Biochemist: The target is molybdenum cofactor guanylyltransferase from a Xanthomonadales bacterium, possibly just one domain, and the binder is a 73-residue minibinder.

Target: MQMNTGKPAGVILAGGQSRRMGVKRKAFLELGGRTLLARVIDILRPGVEPLLLSSETATDDFNDYGLPVIADLVPRFSGPLGGLYSALEHLSGAGFDGGLVLCPCDAPFVPDNLVQVLLDAGQDDRTKPVVVSYQGVLQPTFTLWQGSHLPLIREAVLDRGLGGLKQMLSLMPHTVVEWIPTEPSPFFNINTPADLEAATLWLDRTGA

Starting binder: MEELLRKIKEALKDLKEGEERIVAAPISPSELSEEDMRRILEETGFAFRIKDESKGKDYYIKIFANGKNKELQ

A model of the two together, with the target as the first chain:
């Protein structure tokens, strides 16, 4: 049937390109000698089973990481919701009925307790996804979903052509976890060379 | 403790009576003295329940704002 160890599945949104950064894939940018993707994998892997990578298209680029890659089922509508949709269909088809923790590849300071906090926050009402909020701003790529959400997400992607996670969350009740600020900002994303420089300086000061 | 209390108050500043909010705060339940708990209650005016997290570095507090807990006014 399934190999559920009581852990949710983990899905890392890995498919973003970064032409503005001068590299073909943001996931492979290095911070302190390690790729952004490797850092996120190390944080999530202990708390999830399976751990999957989401990419817009089928690719061999991630082979060195030894993780399954789920390509978007509907590439034309390929925003991050398409990646979530495709991962949920894959897990449903494999008979998995646990939760799914979604995390981006470009957040190198993601907290090591993210999975546990999301699971604990979701225990009281599994009909709702869980989303992180930081300083009052939703962080839609840091979320917990359930297989029971698949029908509504499928409708949103296939029938309405929606691609955005925040837009999806606005269509359904959801539980919000307000994360108390810490240094560095745990949900800081690397989007520009300036972001990478800032992250590098912080890492050098803390020795991480 | 003072910095944490300030951050909790900021995270709750727009919470309305009868609403619930889950706050993830970086403190172990074992590091909260009875005085710390009393101060959080007094400063925020909200009841709270501390969820014992795993052995990670960060913990969270589940905070309830409602009229049932008069100590939270």
């Amino acid at each position: 049937m399934q190999m559920n160890t009581g852990k949710p599945a983990g899905v890392i949104l890995a498919g973003g390109q970064s032409r503005r950064m001068g590299v073909k894939r943001k996931a492979f940018l290095e911070l302190g000698g390690r790729t952004l993707l490797a850092r996120v994998i190390d944080i999530l892997r202990p708390g999830v089973e399976p751990l999957l990578l989401s990419s817009e298209t089928a690719t061999d680029d991630f082979n060195d990481y030894g993780l399954p890659v789920i390509a978007d089922l509907v590439p034309r509508f390929s925003g991050p919701l398409g990646g979530l949709y495709s991962a949920l269909e894959h897990l449903s088809g494999a008979g998995f009925d646990g939760g799914l923790v979604l995390c981006p590849c470009d957040a190198p300071f993601v907290p090591d307790n993210l999975v546990q906090v999301l699971l604990d926050a979701g225990q009281d009402d599994r009909t709702k996804p869980v989303v992180v909020s930081y300083q009052g701003v939703l962080q839609p790529t840091f979320t917990l979903w359930q297989g029971s959400h698949l029908p509504l997400i499928r409708e949103a992607v296939l029938d309405r052509g929606l691609g955005g996670l925040k837009q999806m969350l606005s269509l359904m009740p959801h539980t919000v976890v307000e994360w108390i600020p810490t240094e560095p900002s745990p949900f800081f994303n690397i989007n520009t060379p300036a972001d990478l420089e800032a992250a590098t300086l912080w890492l050098d000061r803390t020795g991480a | 403790m003072e910095e944490l209390l300030r951050k909790i108050k900021e995270a709750l500043k727009d919470l309305k009576e009868g609403e619930e909010r889950i706050v993830a705060a970086p403190i172990s339940p074992s590091e909260l003295s009875e005085e710390d708990m009393r101060r959080i209650l007094e400063e925020t005016g909200f009841a709270f329940r501390i969820k014992d997290e795993s052995k990670g570095k960060d913990y969270y507090i589940k905070i309830f704002a409602n009229g049932k807990n008069k100590e939270l006014q």

Where is the site?

Structural biologist: It spans a target helix from Gln116 to Ala121, a strand from Thr175 to Trp179, and nearby loops. All structures here are modelled, so every effect on binding is a prediction, not a measurement.

Biochemist: What does A24F do?

Structural biologist: Ala24, in the binder's first strand, has no assignable contacts because the starting design cannot be placed reliably. The mutant ranks lower. It has no dependable placement either, so the cause is unclear.

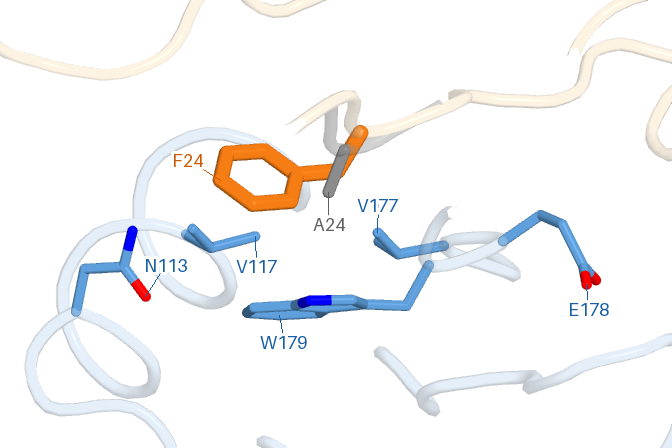
A24F, with the old side chain gray, the new one orange, and target Val177, Glu178 and Trp179 among the blue residues. Only one of the repeated predictions is pictured each time, with dashes for its possible hydrogen bonds; the discussion ignores those that don't recur across predictions.

Biochemist: And K51D, reversing a charge in the second strand?

Structural biologist: Lys51 has no known partner. The change is expected to hurt, though with the docking still uncertain, no contact explains why.

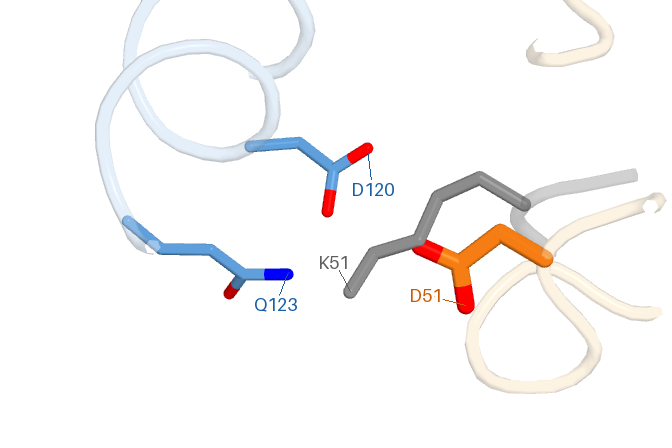
K51D with target Asp120 and Gln123.

Biochemist: What about K7H+D58N?

Structural biologist: Lys7 is in the first helix and Asp58 in a loop, neither with defined contacts. Removing both charges leaves the ranking about level and the pose unresolved.

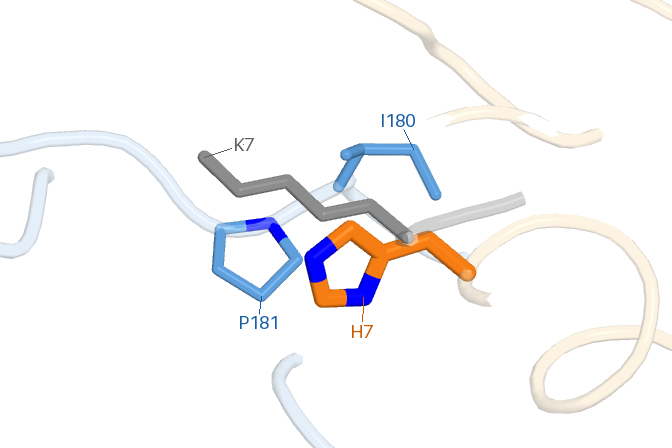
K7H with target Ile180 and Pro181.

Biochemist: How does R21T fare?

Structural biologist: Arg21 lies in the first strand, its partners unknown. The mutant ranks worse. Threonine generally suits strands, but this binder still finds no reliable position.

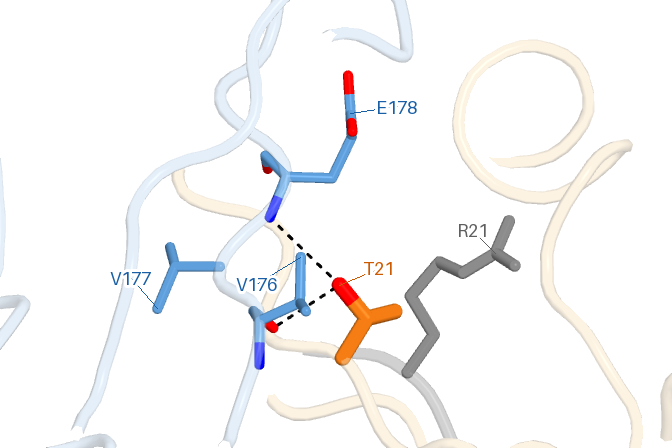
R21T with target Val176, Val177 and Glu178.

Biochemist: And E53D?

Structural biologist: Glu53 is a loop residue without established contacts. Shortening it while keeping the charge makes little predicted difference, and the placement stays doubtful.

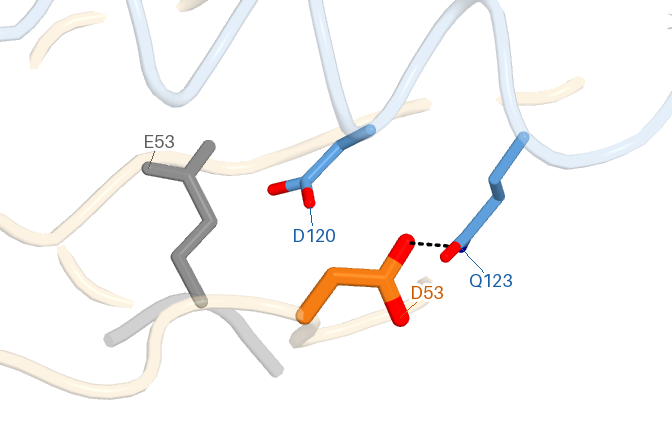
E53D with target Asp120 and Gln123, the old binder overlaid on the new pose.

Biochemist: What of L4F+E53M?

Structural biologist: Neither Leu4, in the first helix, nor Glu53 has a clear partner. The ranking holds roughly steady. The added hydrophobic surface does not settle the pose, and we keep the starting design.

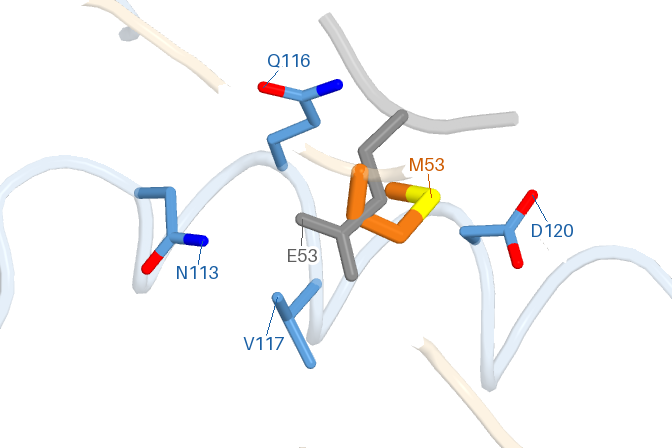
E53M with target Asn113, Gln116, Val117 and Asp120.

Biochemist: How about Y59N+K62S?

Structural biologist: Tyr59 is in a loop and Lys62 in the third strand, both without known contacts. The modelled interface improves, and the binder now has a credible pose. Asn59 hydrogen-bonds to target Asn113, while Ser62 makes no consistent contact. The new bond may help, as may losing a long lysine, but the effects cannot be separated. This becomes the working design.

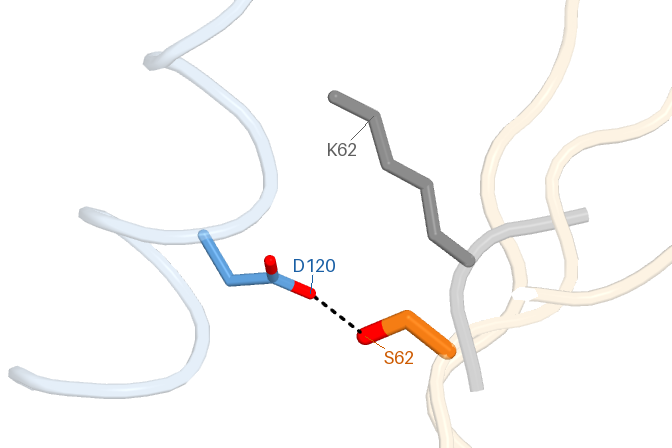
K62S with target Asp120, the old binder overlaid on the new pose.

Biochemist: What does A25Q+F64H do to it?

Structural biologist: Ala25, in the first strand, grazes target Ile180, and Phe64, in the third, brushes Asp120 and Asp124. The mutant ranks much lower and loses its reliable placement. Both changes put polar groups where nonpolar ones were, and either could be responsible.

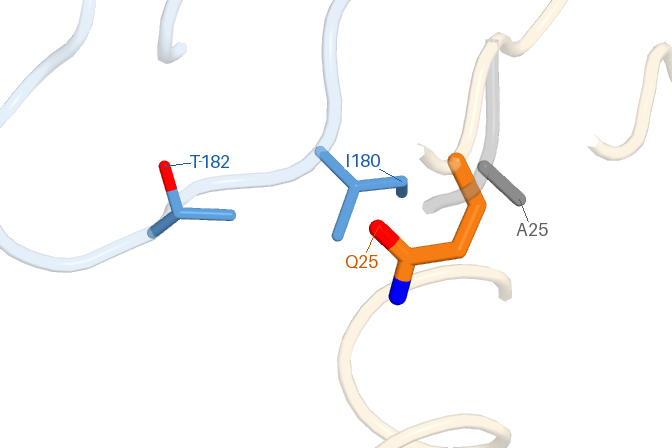
A25Q with target Ile180 and Thr182.

Biochemist: And A24V?

Structural biologist: Ala24 rests against target Trp179, and its backbone hydrogen-bonds to those of Glu178 and Ile180. The modelled interaction gets much stronger. Valine keeps all that and reaches Val177 too. Elsewhere, binder Ala11 meets Glu178 and Glu53 engages Asn113 and Val117, while Lys7 loses a hydrogen bond and Tyr60 leaves Val117. Valine's branched side chain favors strands and probably fills a small hydrophobic space. It joins the working design.

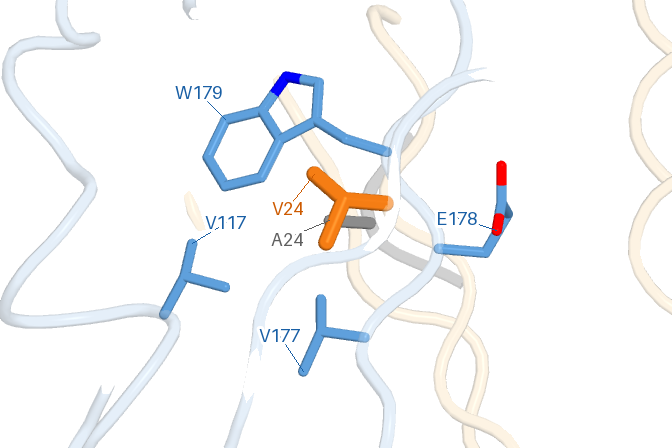
A24V with target Val117, Val177, Glu178 and Trp179.

Biochemist: What happens with I22V+V24A?

Structural biologist: Ile22 lies against target Ala121 and Val177, pairing its backbone with Val176 and Glu178, while Val24 touches Val177 and Trp179. Trimming both ranks worse. Val22 keeps the same partners, but Ala24 loses Val177, and binder Glu53 leaves Asn113 and Val117. Undoing the valine at 24 could account for this, so the effect of Val22 is uncertain.

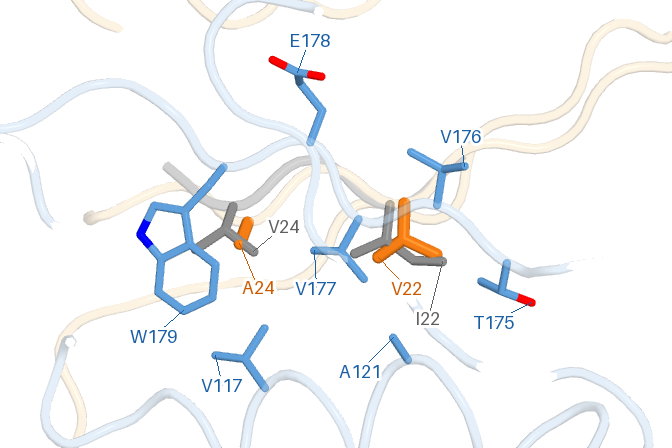
I22V+V24A with target Val117, Ala121, Val177 and Trp179.

Biochemist: And V24S+S62N?

Structural biologist: Val24 has those same contacts, and Ser62 just skims target Val117. The modelled interface deteriorates sharply. Ser24 retains the backbone bonds but loses Val177 and Trp179, while Asn62 only brushes the target helix. A small polar group probably suits that hydrophobic patch poorly, though Asn62 may share the blame.

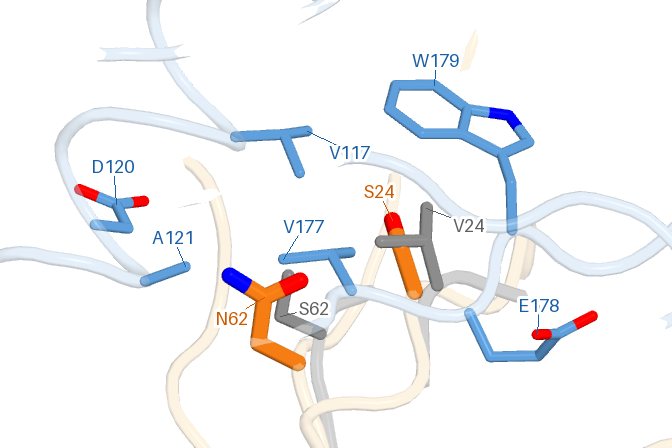
V24S+S62N with target Val117, Asp120, Val177 and Trp179.

Biochemist: What about F64E?

Structural biologist: In the working design, Phe64 covers target Asp120 and Ala121. The change is expected to hurt badly. Glu64 gives up those contacts and sits near Asp124, and binder Lys51 loses its salt bridge to Asp120. The likely cost is lost packing plus repulsion from an acidic surface.

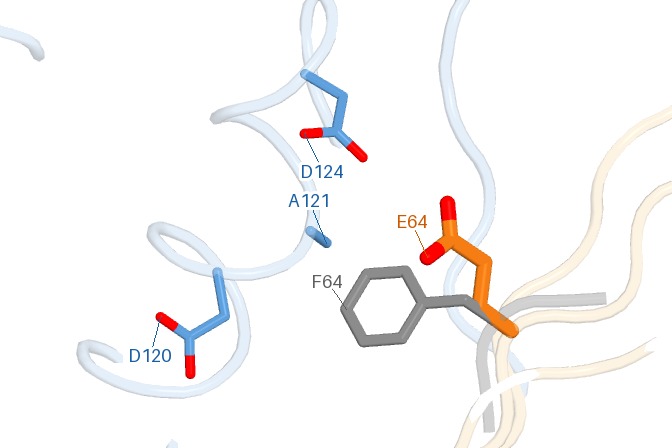
F64E with target Asp120, Ala121 and Asp124.

Biochemist: How does I8L fare?

Structural biologist: Ile8, in the first helix, makes only glancing contact with target Ile180. The mutant ranks far lower. Leu8 actually contacts Ile180 more fully, so the local contacts don't explain it. The different branching may shift the binder, since the Lys51 salt bridge and Glu53's bond to target Asn113 disappear as other contacts form.

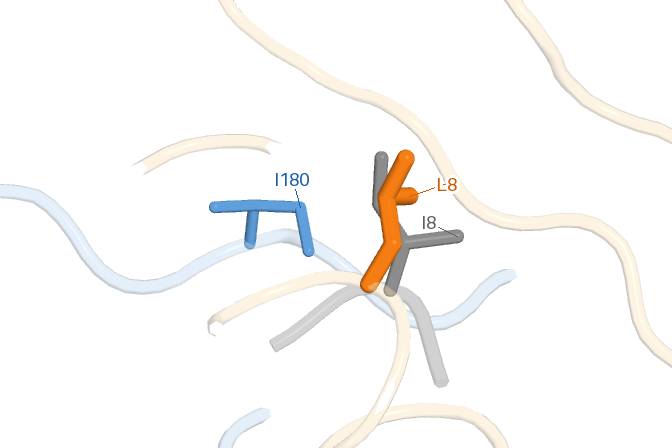
I8L with target Ile180.

Biochemist: And K7Y+S62F?

Structural biologist: Lys7 leans on target Ile180, and Ser62 lightly touches Val117. The modelled interaction gets far weaker, and no trustworthy pose remains. A ring at 62 might crowd the target helix, which would fit the earlier gain when lysine became serine, but Tyr7 cannot be ruled out.

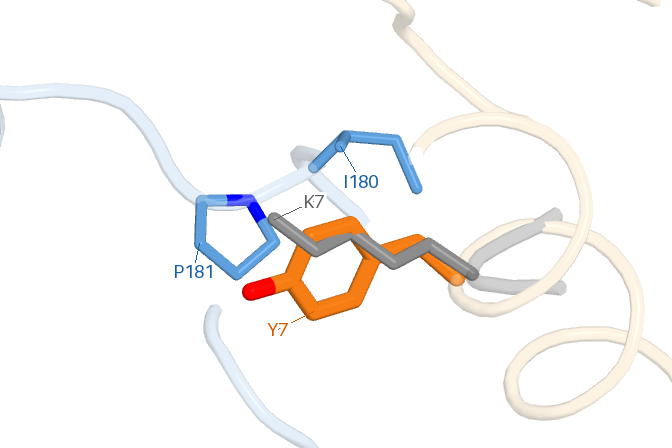
K7Y with target Ile180 and Pro181.

Biochemist: What does V24M do?

Structural biologist: Val24 nestles against target Val177 and Trp179. With methionine, the modelled interface deteriorates greatly. Met24 keeps Trp179 and the backbone bonds but trades Val177 for Val117, and binder Lys51 parts from Asp120. Hydrophobicity alone seems insufficient: alanine is probably too small and methionine too long. Phenylalanine's earlier result fits, although that pose was unreliable.

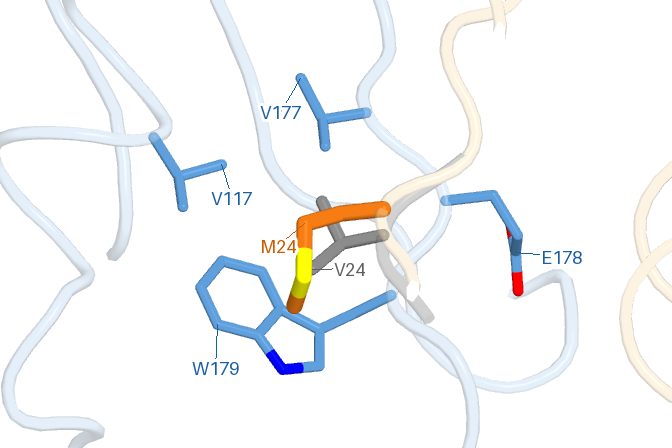
V24M with target Val117, Val177, Glu178 and Trp179.

Biochemist: How about E20L?

Structural biologist: Glu20, in the first strand, has no lasting contact with the target. The change is expected to help. Leu20 settles against target Asp124 and Thr175, although Val24 slips away from Val177. Leucine probably extends the packed surface while removing a negative charge near Asp124. The working design takes it on.

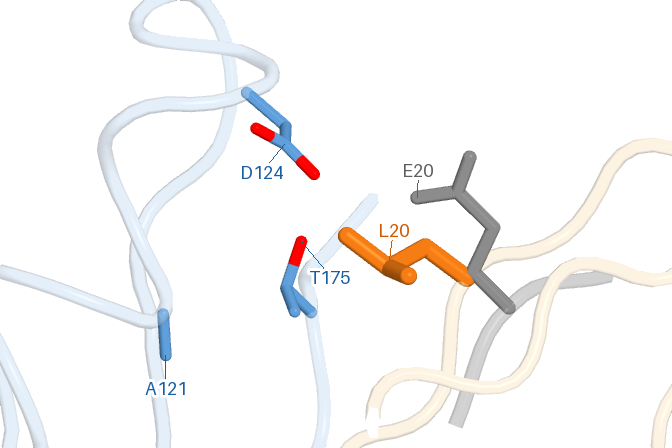
E20L with target Ala121, Asp124 and Thr175.

Biochemist: And I22F?

Structural biologist: Ile22 sits between target Ala121 and Val177, with backbone bonds to Val176 and Glu178. The mutant ranks much worse. Phe22 keeps these and adds Asp120, but binder Phe64 loses Asp120 and Ala121, and Glu53 also loses its packing against Asp120. The ring appears to displace its own neighbors from the target helix.

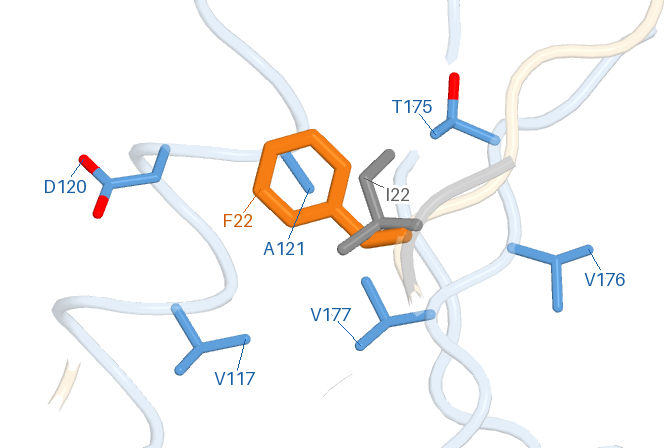
I22F with target Asp120, Ala121, Val176 and Val177.

Biochemist: Which design comes out best overall?

Structural biologist: The one carrying E20L+A24V+Y59N+K62S. It ranks far above the start, and its interface is predicted with confidence.

Final binder: MEELLRKIKEALKDLKEGELRIVVAPISPSELSEEDMRRILEETGFAFRIKDESKGKDNYISIFANGKNKELQ

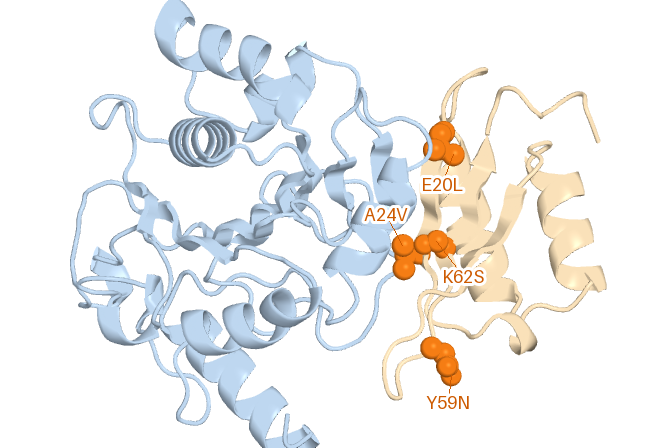
The final complex, with the target pale blue, the binder pale orange, and side chains that differ from the start as orange spheres.

Biochemist: So what does this target want from a binder?

Structural biologist: The predictions favor a strand that pairs with the target's own, with the backbones of binder positions 22 and 24 bonding to target Val176, Glu178 and Ile180. Along it, they favor aliphatic side chains of well-matched size: leucine at 20 against Asp124 and Thr175, isoleucine at 22 against Ala121 and Val177, and valine at 24 against Trp179. Binder Lys7, Val23 and Pro26 gather around target Ile180.

Across the target helix, the models favor phenylalanine at 64 over Asp120 and Ala121. Positive charges suit the acids there, with binder Arg49 bridging to Asp124 and Lys51 to Asp120. The loop residues Glu53, Lys55 and Tyr60 together contact the region around target Asn113. A small residue at 62 looks preferable, though it was never changed alone, and Asn59 has no contact in the final model.

The predictions argue against an acid at 20 or 64, a ring at 22, anything long or very small at 24, and leucine at 8. An added contact is not enough if the side chain that makes it disturbs its neighbors' hold on the target.